The target was a bacterial protein containing a response regulatory domain.

Target sequence: MAAERIFIVEDDVDMVEALRLPLEAHGYRVFQAGSAREALGRIGEVNPDLIILDVMMESDTAGFQMAYQLRNPASDAPYAPYSRVPIMMLTAIGSVKRMKFSPETDGEFLPVDAYLEKPIRPEMLLERVAALLKKGERA

Starting nanobody (VHH) sequence: QVQLQESGGGLVQAGGSLRLSCVASGRTSILAMYVWFRQAPGKERKFVAAIGRGLIMYAESVKGRFTISRDNAKNTVHLQMNSLKPEDTAVYYCHSFTANGYDEYWGKGTQVTVSS

Structure prediction before any mutation:
């Protein structure tokens, strides 16, 4: 059985290493991009089973925009083949609060499947990745 | 098209409060999220807070002091800034992007100056 393909989108090379080492030690195949633009340009080569995405880049919202672009399933959307690939968002600890959704005033949900808080704990990373890969197989 | 206009900036003493507003006009129904960024002189623009569908997010440096909220009836997003510090001094920008992920909009910014 081929190793699952994990695509890390993160500009901090130390963060990439903190994710890559435990993932590779656990038998995953790891790919990386330093920006949302690079990731989208390479997504066909990578053909990921899961994306780990840092959307909280200080200078723009490109990571959020990438998540929305990927989750557009329209047949003419450029990334439609990847619309069901699980996305795990990297966040600072305690930086995310969920609130009640209101369909009349809010649009679509933020298109990510899980959150991973920094600093990275290897066992939490591996547990979340395994859970998302099961979800992707059933979806 | 969408236009974003910030207001509410000004000069305030450390420990004080300000409330910023961002009014959106035009085709606002196509927007996914509203985001506040700030830019201090000579520094890169930095994320402050975001509000969107079922989600509120804060930068670590403002968590517990700033509160983002949305008044959908008025197409307005607010940033309540409490316990202000001199390092919060910056131009604050309202930003949004469309739900398809391709188009983004920026306001002109509003100056916040926190004196010690």
């Amino acid at each position: 059985m081929a190793a699952e393909r994990i695509f890390i989108v993160e500009d901090d090379v130390d963060m990439v290493e903190a994710l890559r080492l435990p993932l590779e030690a656990h038998g995953y195949r790891v790919f990386q991009a330093g920006s949302a633009r690079e990731a989208l340009g390479r997504i066909g080569e990578v053909n990921p089973d899961l994306i780990i995405l840092d959307v909280m880049m200080e200078s723009d919202t490109a990571g959020f925009q990438m998540a929305y672009q990927l989750r557009n399933p329209a047949s003419d959307a450029p990334y439609a083949p990847y619309s069901r690939v699980p996305i795990m968002m990297l966040t600072a600890i305690g930086s995310v609060k969920r609130m009640k959704f209101s369909p009349e005033t809010d649009g679509e949900f933020l298109p990510v499947d899980a959150y991973l808080e920094k600093p990275i704990r290897p066992e939490m990373l591996l547990e979340r990745v395994a859970a998302l890969l099961k979800k992707g197989e059933r979806a | 098209q969408v236009q974003l206009q910030e207001s509410g900036g000004g000069l305030v003493q450390a420990g004080g409060s300000l409330r910023l507003s961002c009014v959106a006009s035009g085709r606002t129904s196509i927007l996914a999220m509203y985001v506040w960024f700030r830019q201090a002189p000579g520094k890169e623009r930095k994320f402050v807070a975001a509000i969107g569908r079922g989600l509120i997010m804060y930068a670590e440096s403002v968590k517990g002091r700033f509160t983002i909220s949305r008044d959908n009836a008025k197409n307005t997003v607010h940033l309540q800034m409490n316990s202000l510090k001199p390092e919060d001094t910056a131009v604050y920008y309202c930003h949004s992007f469309t739900a398809n992920g391709y188009d983004e909009y920026w306001g002109k910014g509003t100056q916040v100056t926190v004196s010690s």

The site on the target combined a helix face (F64, Q65, Y68 and Q69), the acidic loop before it (M57 to T61), a stretch made mostly of strand (S95 to K100) and a loop carrying E108, F109 and L110. Numbering here is sequential along each chain and follows no antibody scheme. All structures and outcomes below were predicted by computer, and none was measured.

## Design 1: F97H+Y102S

The CDR3 mutations F97H+Y102S were expected to hurt badly relative to the starting nanobody, which remained the current lead. Binder F97 had packed against target T61, F64, Q65 and Y68, and binder Y102 against target Q69 and P78. The mutant could not be placed reliably, so its contacts were unknown. Smaller, more polar side chains probably covered the helix less well, though either mutation could have been responsible.

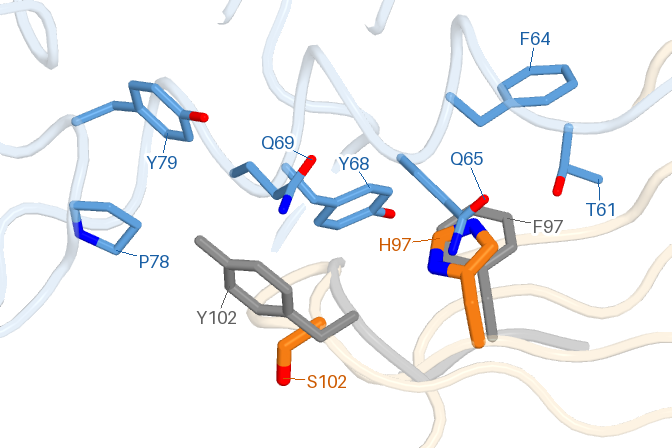
F97H+Y102S, with old side chains in gray, new ones in orange and target residues, including F64, Y68, Q69 and P78, in blue. Throughout, dashed lines are the polar contacts of just the one model drawn; the text counts only contacts that most of the models share.

## Design 2: I51L+G54R

In CDR2, I51L+G54R left the score essentially level and was not kept. Binder position 51 made no consistent target contact with either side chain. Binder G54 had formed a backbone hydrogen bond with target M99, whereas R54 lay against target D106 and F109 and made a salt bridge to D106. The new contacts may simply have offset the lost bond.

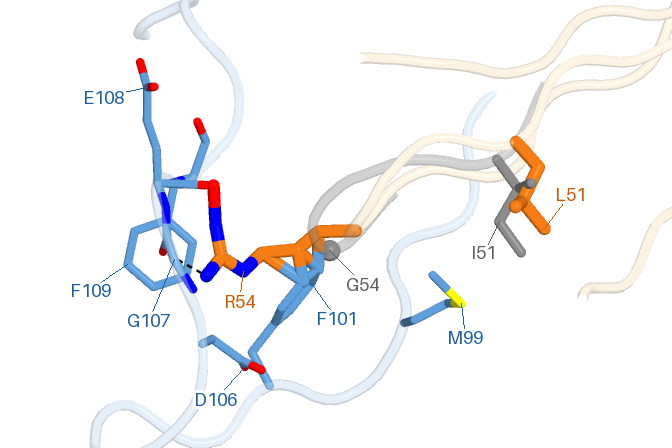
I51L+G54R, shown with target M99, D106, E108 and F109.

## Design 3: N100S+Y102W

N100S+Y102W was expected neither to help nor to hurt, and the current lead stood. Binder position 100 only grazed target Y68 and Q69, before and after. The larger W102 ring kept the tyrosine's contacts with target Q69 and P78 and also reached Y79, but this extra coverage appeared to be worth little.

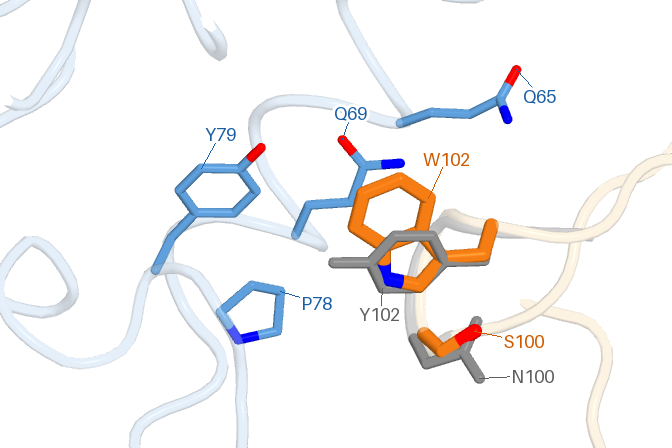
N100S+Y102W beside target Q65, Q69, P78 and Y79.

## Design 4: R53Y+F97H

By the score, R53Y+F97H was far inferior to the current lead. Binder R53 had rested on target E108 and F109, where a positive charge suited the glutamate, and binder F97 had covered the helix face. No dependable binding arrangement emerged for the mutant. Both designs containing F97H had now behaved this way, which cast suspicion on the histidine without isolating it.

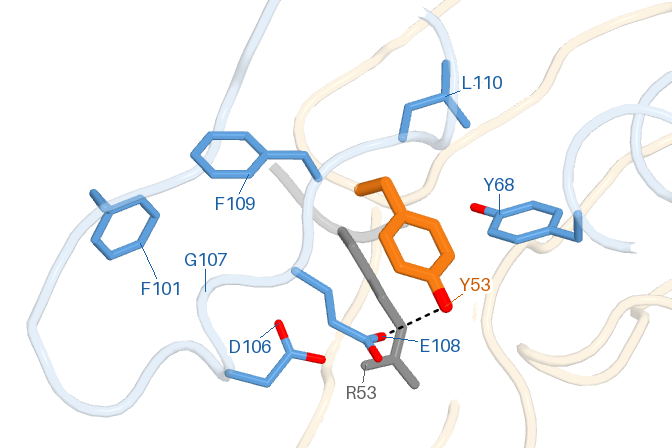
R53Y with target Y68, D106, E108, F109 and L110.

## Design 5: M33W+Y102M

The pair M33W+Y102M was expected to hurt and was dropped. In CDR1, M33 had packed only against target F64, while W33 added Y68 and L110 and hydrogen-bonded to Y68. Binder L55 also gained target M99. Binder M102 kept target Q69 but lost P78. The mostly enlarged interface did not explain the decline.

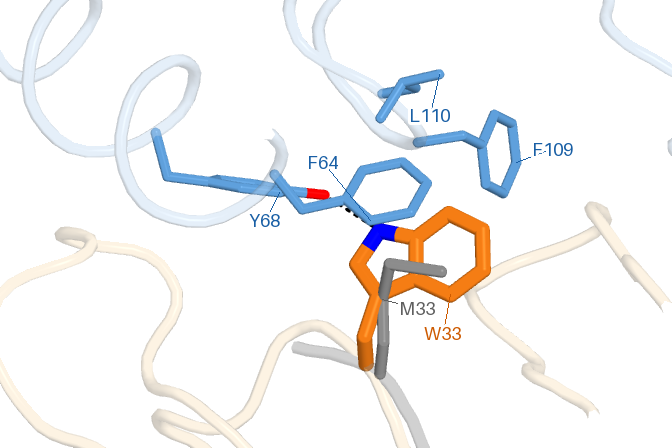
M33W near target F64, Y68, F109 and L110.

## Design 6: I56T+Y102L

With I56T+Y102L the score was about unchanged, so the starting nanobody stayed in place. Binder I56 had made a backbone hydrogen bond to target K97 and packed against M99, but T56 merely brushed target S95, V96 and K97. Binder L102 held on to target Q69 and gave up P78. These losses seemed to cost little in this background.

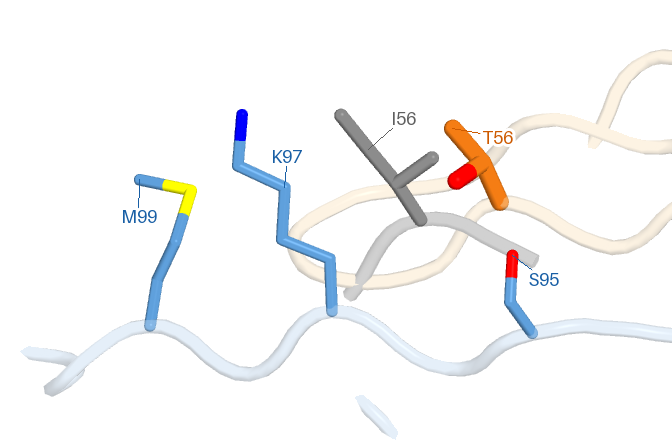
I56T alongside target S95, K97 and M99.

## Design 7: G54L+Y58G

G54L+Y58G was superior by the score and became the current lead. Where binder G54 had bonded to the backbone of target M99, L54 bonded to that of K100 and packed against K100, F109 and L110. Binder Y58 had only skimmed target S95 and K97, whereas G58 made a backbone hydrogen bond with S95. Between them, binder I56 gained a backbone bond to target R98.

The pattern suggested that CDR2 now paired more fully along the target strand, with leucine covering a hydrophobic patch at one end. Neither mutation could be credited alone.

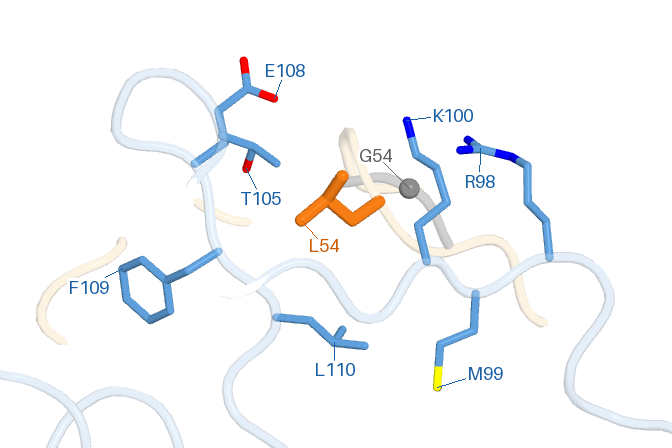
G54L with target R98, M99, K100, F109 and L110.

## Design 8: S29F+I56V

Added to the new current lead, S29F+I56V was expected to hurt. Binder position 29 had no lasting target contact as serine or phenylalanine. Binder I56 had packed against and backbone-bonded to both target K97 and R98, but V56 retained only K97. Binder L54 also lost its bond to target K100, although binder L55 picked up target V96. Frayed strand pairing was a plausible cause. Threonine had been tolerated at position 56, but that was before the longer pairing had formed.

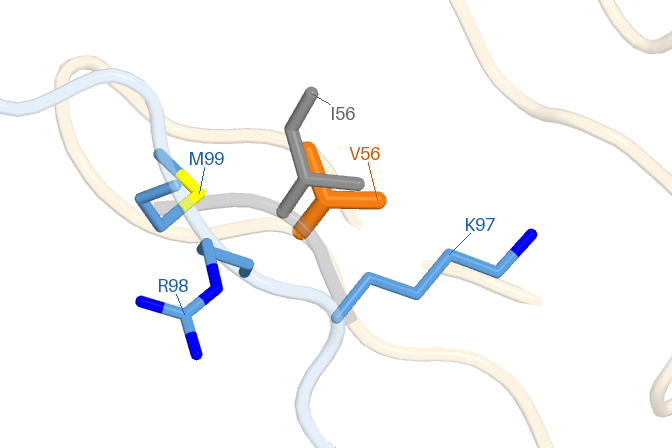
I56V next to target K97, R98 and M99.

## Design 9: G52A+A99I

G52A+A99I was expected to help, and both mutations were carried forward into the current lead. Binder G52 had lightly touched target R98, and A52 made no persistent contact. In CDR3, A99 had scarcely reached target Y68, while I99 packed against both Y68 and F109. Elsewhere, binder F47 gained contact with target M57, and binder E104 a hydrogen bond to target Q65. A branched hydrophobic side chain meeting two aromatic rings offered a likely explanation, though an indirect effect of A52 could not be excluded.

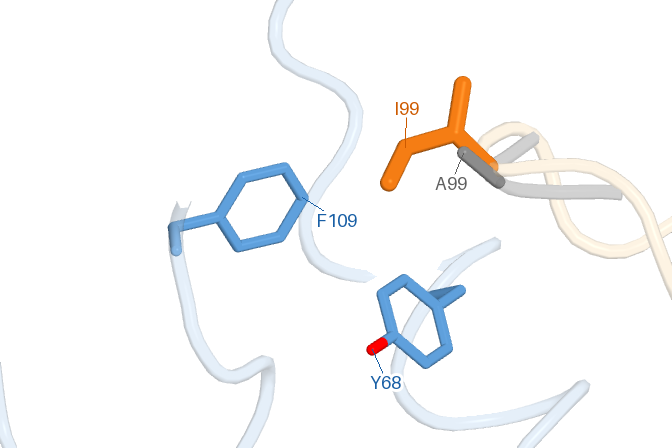
A99I with target Y68 and F109.

## Design 10: M33L+L54D

The score rated M33L+L54D inferior to the current lead. Binder position 33 moved from target F64 to Y68. Binder D54 formed a salt bridge with target R98 and still touched K100, but lacked the leucine's backbone bond to K100 and its packing against F109. Binder F37 lost target S59, and binder F47 lost target M57 and its backbone bond to E58.

There were gains too, from binder R53 and R70 to target E108 and from binder M57 to target M89. These apparently did not repay the losses at the hydrophobic patch, the strand and the acidic loop.

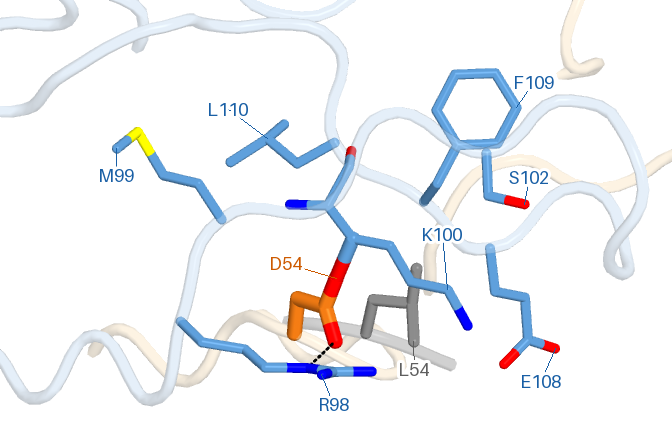
L54D among target R98, K100, E108, F109 and L110.

## Design 11: G58N+G101D

G58N+G101D was expected to hurt severely. Binder N58 preserved the glycine's backbone bond to target S95. The backbone of binder G101 had hydrogen-bonded to target Q65 and Q69, whereas D101 had no stable contact. Binder F47, L54 and L55 each lost an interaction, while binder V35 and M57 each gained one. Glycine may have let CDR3 approach the helix in a way that aspartate could not, although G58N may also have contributed.

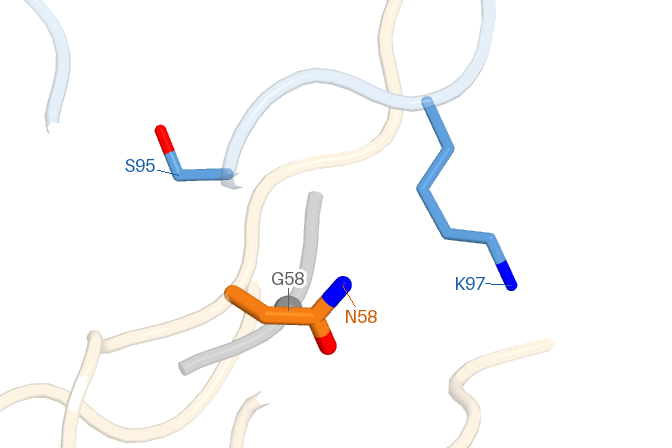
G58N beside target S95 and K97.

## Design 12: L54K+F97W

L54K+F97W came out inferior by the score. Binder K54 kept both the backbone bond and the packing with target K100, but lost F109. Binder W97 met the same target residues as the phenylalanine: T61, F64, Q65 and Y68. Binder V35 gained target T61, while binder F37 and F47 lost the same loop contacts as in design 10. Lysine may have suited the hydrophobic patch less well than leucine, or the bulkier tryptophan may have shifted the framework.

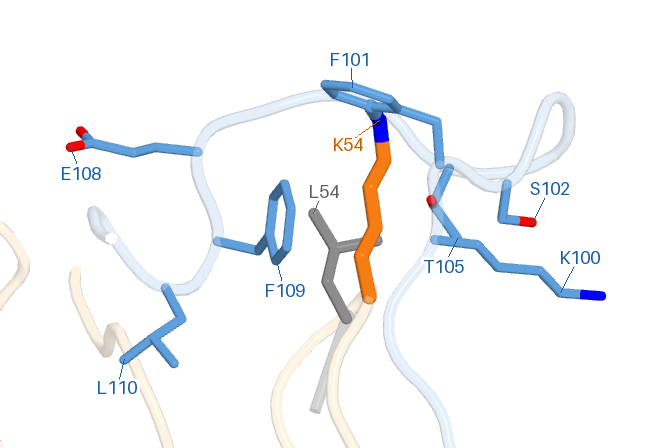
L54K with target K100, E108, F109 and L110.

## Design 13: M33L+M57R

Against the current lead, M33L+M57R was far inferior by the score. Binder L33 lay on target F64, as the methionine had. Binder M57 had packed against target F64, S95 and V96, but R57 made only glancing contact with V55, F64, A92 and S95. Binder L54 came away from target K100 and binder I56 lost its backbone bond to target K97, although binder Y102 gained target P78. A charge in this largely nonpolar spot probably disturbed the neighboring strand pairing.

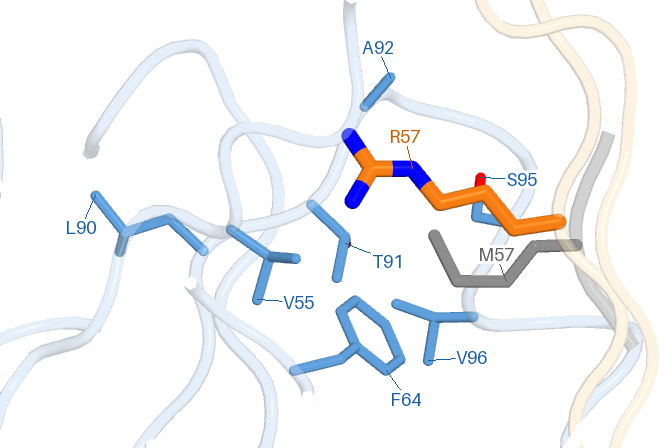
M57R amid target V55, F64, A92, S95 and V96.

## Design 14: M33L+I56H

The combination M33L+I56H was expected to hurt greatly. Binder L33 kept target F64 and added Y68. Binder H56 gave up the isoleucine's packing and backbone bonds with target K97 and R98, leaving a faint touch on S95. Binder L54 lost its bond to target K100 and its contact with F109, and binder F47 lost target M57. Gains elsewhere, including a salt bridge from binder R70 to target E108, did not compensate. Histidine, more polar and less inclined to form strands than isoleucine, may have undone the pairing.

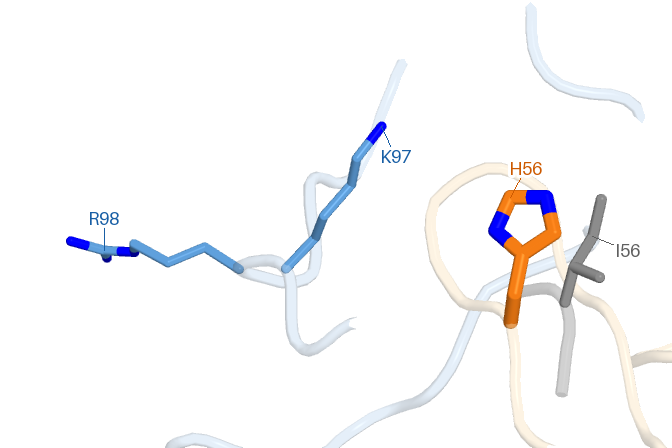
I56H near target K97 and R98.

## Design 15: L55F+G101L

By the score, L55F+G101L was much inferior, and it was set aside. Binder F55 retained the leucine's contacts with target F64, M99 and L110 and added M89. Binder L101 packed against target Q65, Y68 and Q69, but without the glycine's backbone hydrogen bonds. Binder V35 and M57 gained some packing, while binder F37 and F47 again lost contacts with the acidic loop. Both replacements of G101 had removed the same bonds and accompanied a large decline, which suggested a need for glycine, though crowding by F55 remained possible.

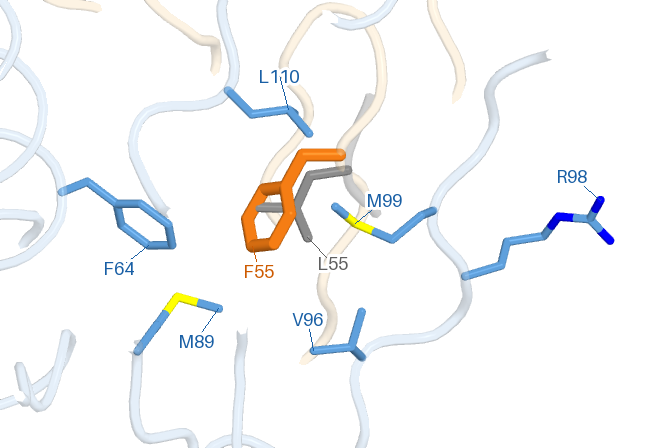
L55F with target F64, M89, V96, M99 and L110.

## The final design

Design 9 was the best overall. It carried G52A+G54L+Y58G+A99I, was far superior to the starting nanobody by the score, and had a confidently predicted interface.

Final sequence: QVQLQESGGGLVQAGGSLRLSCVASGRTSILAMYVWFRQAPGKERKFVAAIARLLIMGAESVKGRFTISRDNAKNTVHLQMNSLKPEDTAVYYCHSFTINGYDEYWGKGTQVTVSS

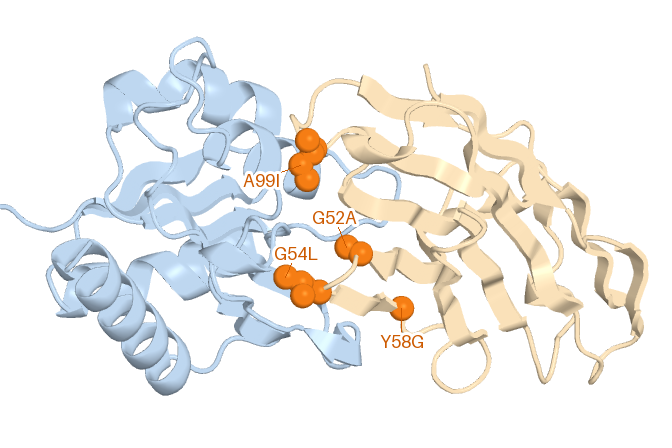
The whole final complex, with the target in pale blue, the binder in pale orange and the side chains changed by G52A+G54L+Y58G+A99I as orange spheres.

## What the predictions favored

The predictions favored a CDR2 that paired with the target strand, through backbone bonds from binder L54, I56 and G58 to target K100, K97, R98 and S95. Nonpolar side chains accompanied this pairing: leucine at binder position 54 against target F109, leucine at 55 against F64, M99 and L110, isoleucine at 56 along the strand, and methionine at 57 against F64 and V96.

On the helix side, the preferred binder had methionine at 33 on target F64, phenylalanine at 97 across T61, F64, Q65 and Y68, isoleucine at 99 against Y68 and F109, and glycine at 101 offering its backbone to Q65 and Q69. Binder framework residues F37, K46 and F47 held the acidic loop, with K46 forming a salt bridge to target E58. Binder positions 51, 100 and 102 tolerated some variation.

Because mutations came in pairs, the things to avoid were inferences: charge in place of binder L54 or M57, replacement of I56 once the longer pairing had formed, histidine or tryptophan at 97, and any side chain at 101. Designs with larger aromatic residues or new salt bridges gained no predicted advantage, and several of them lost backbone hydrogen bonds that the best design kept.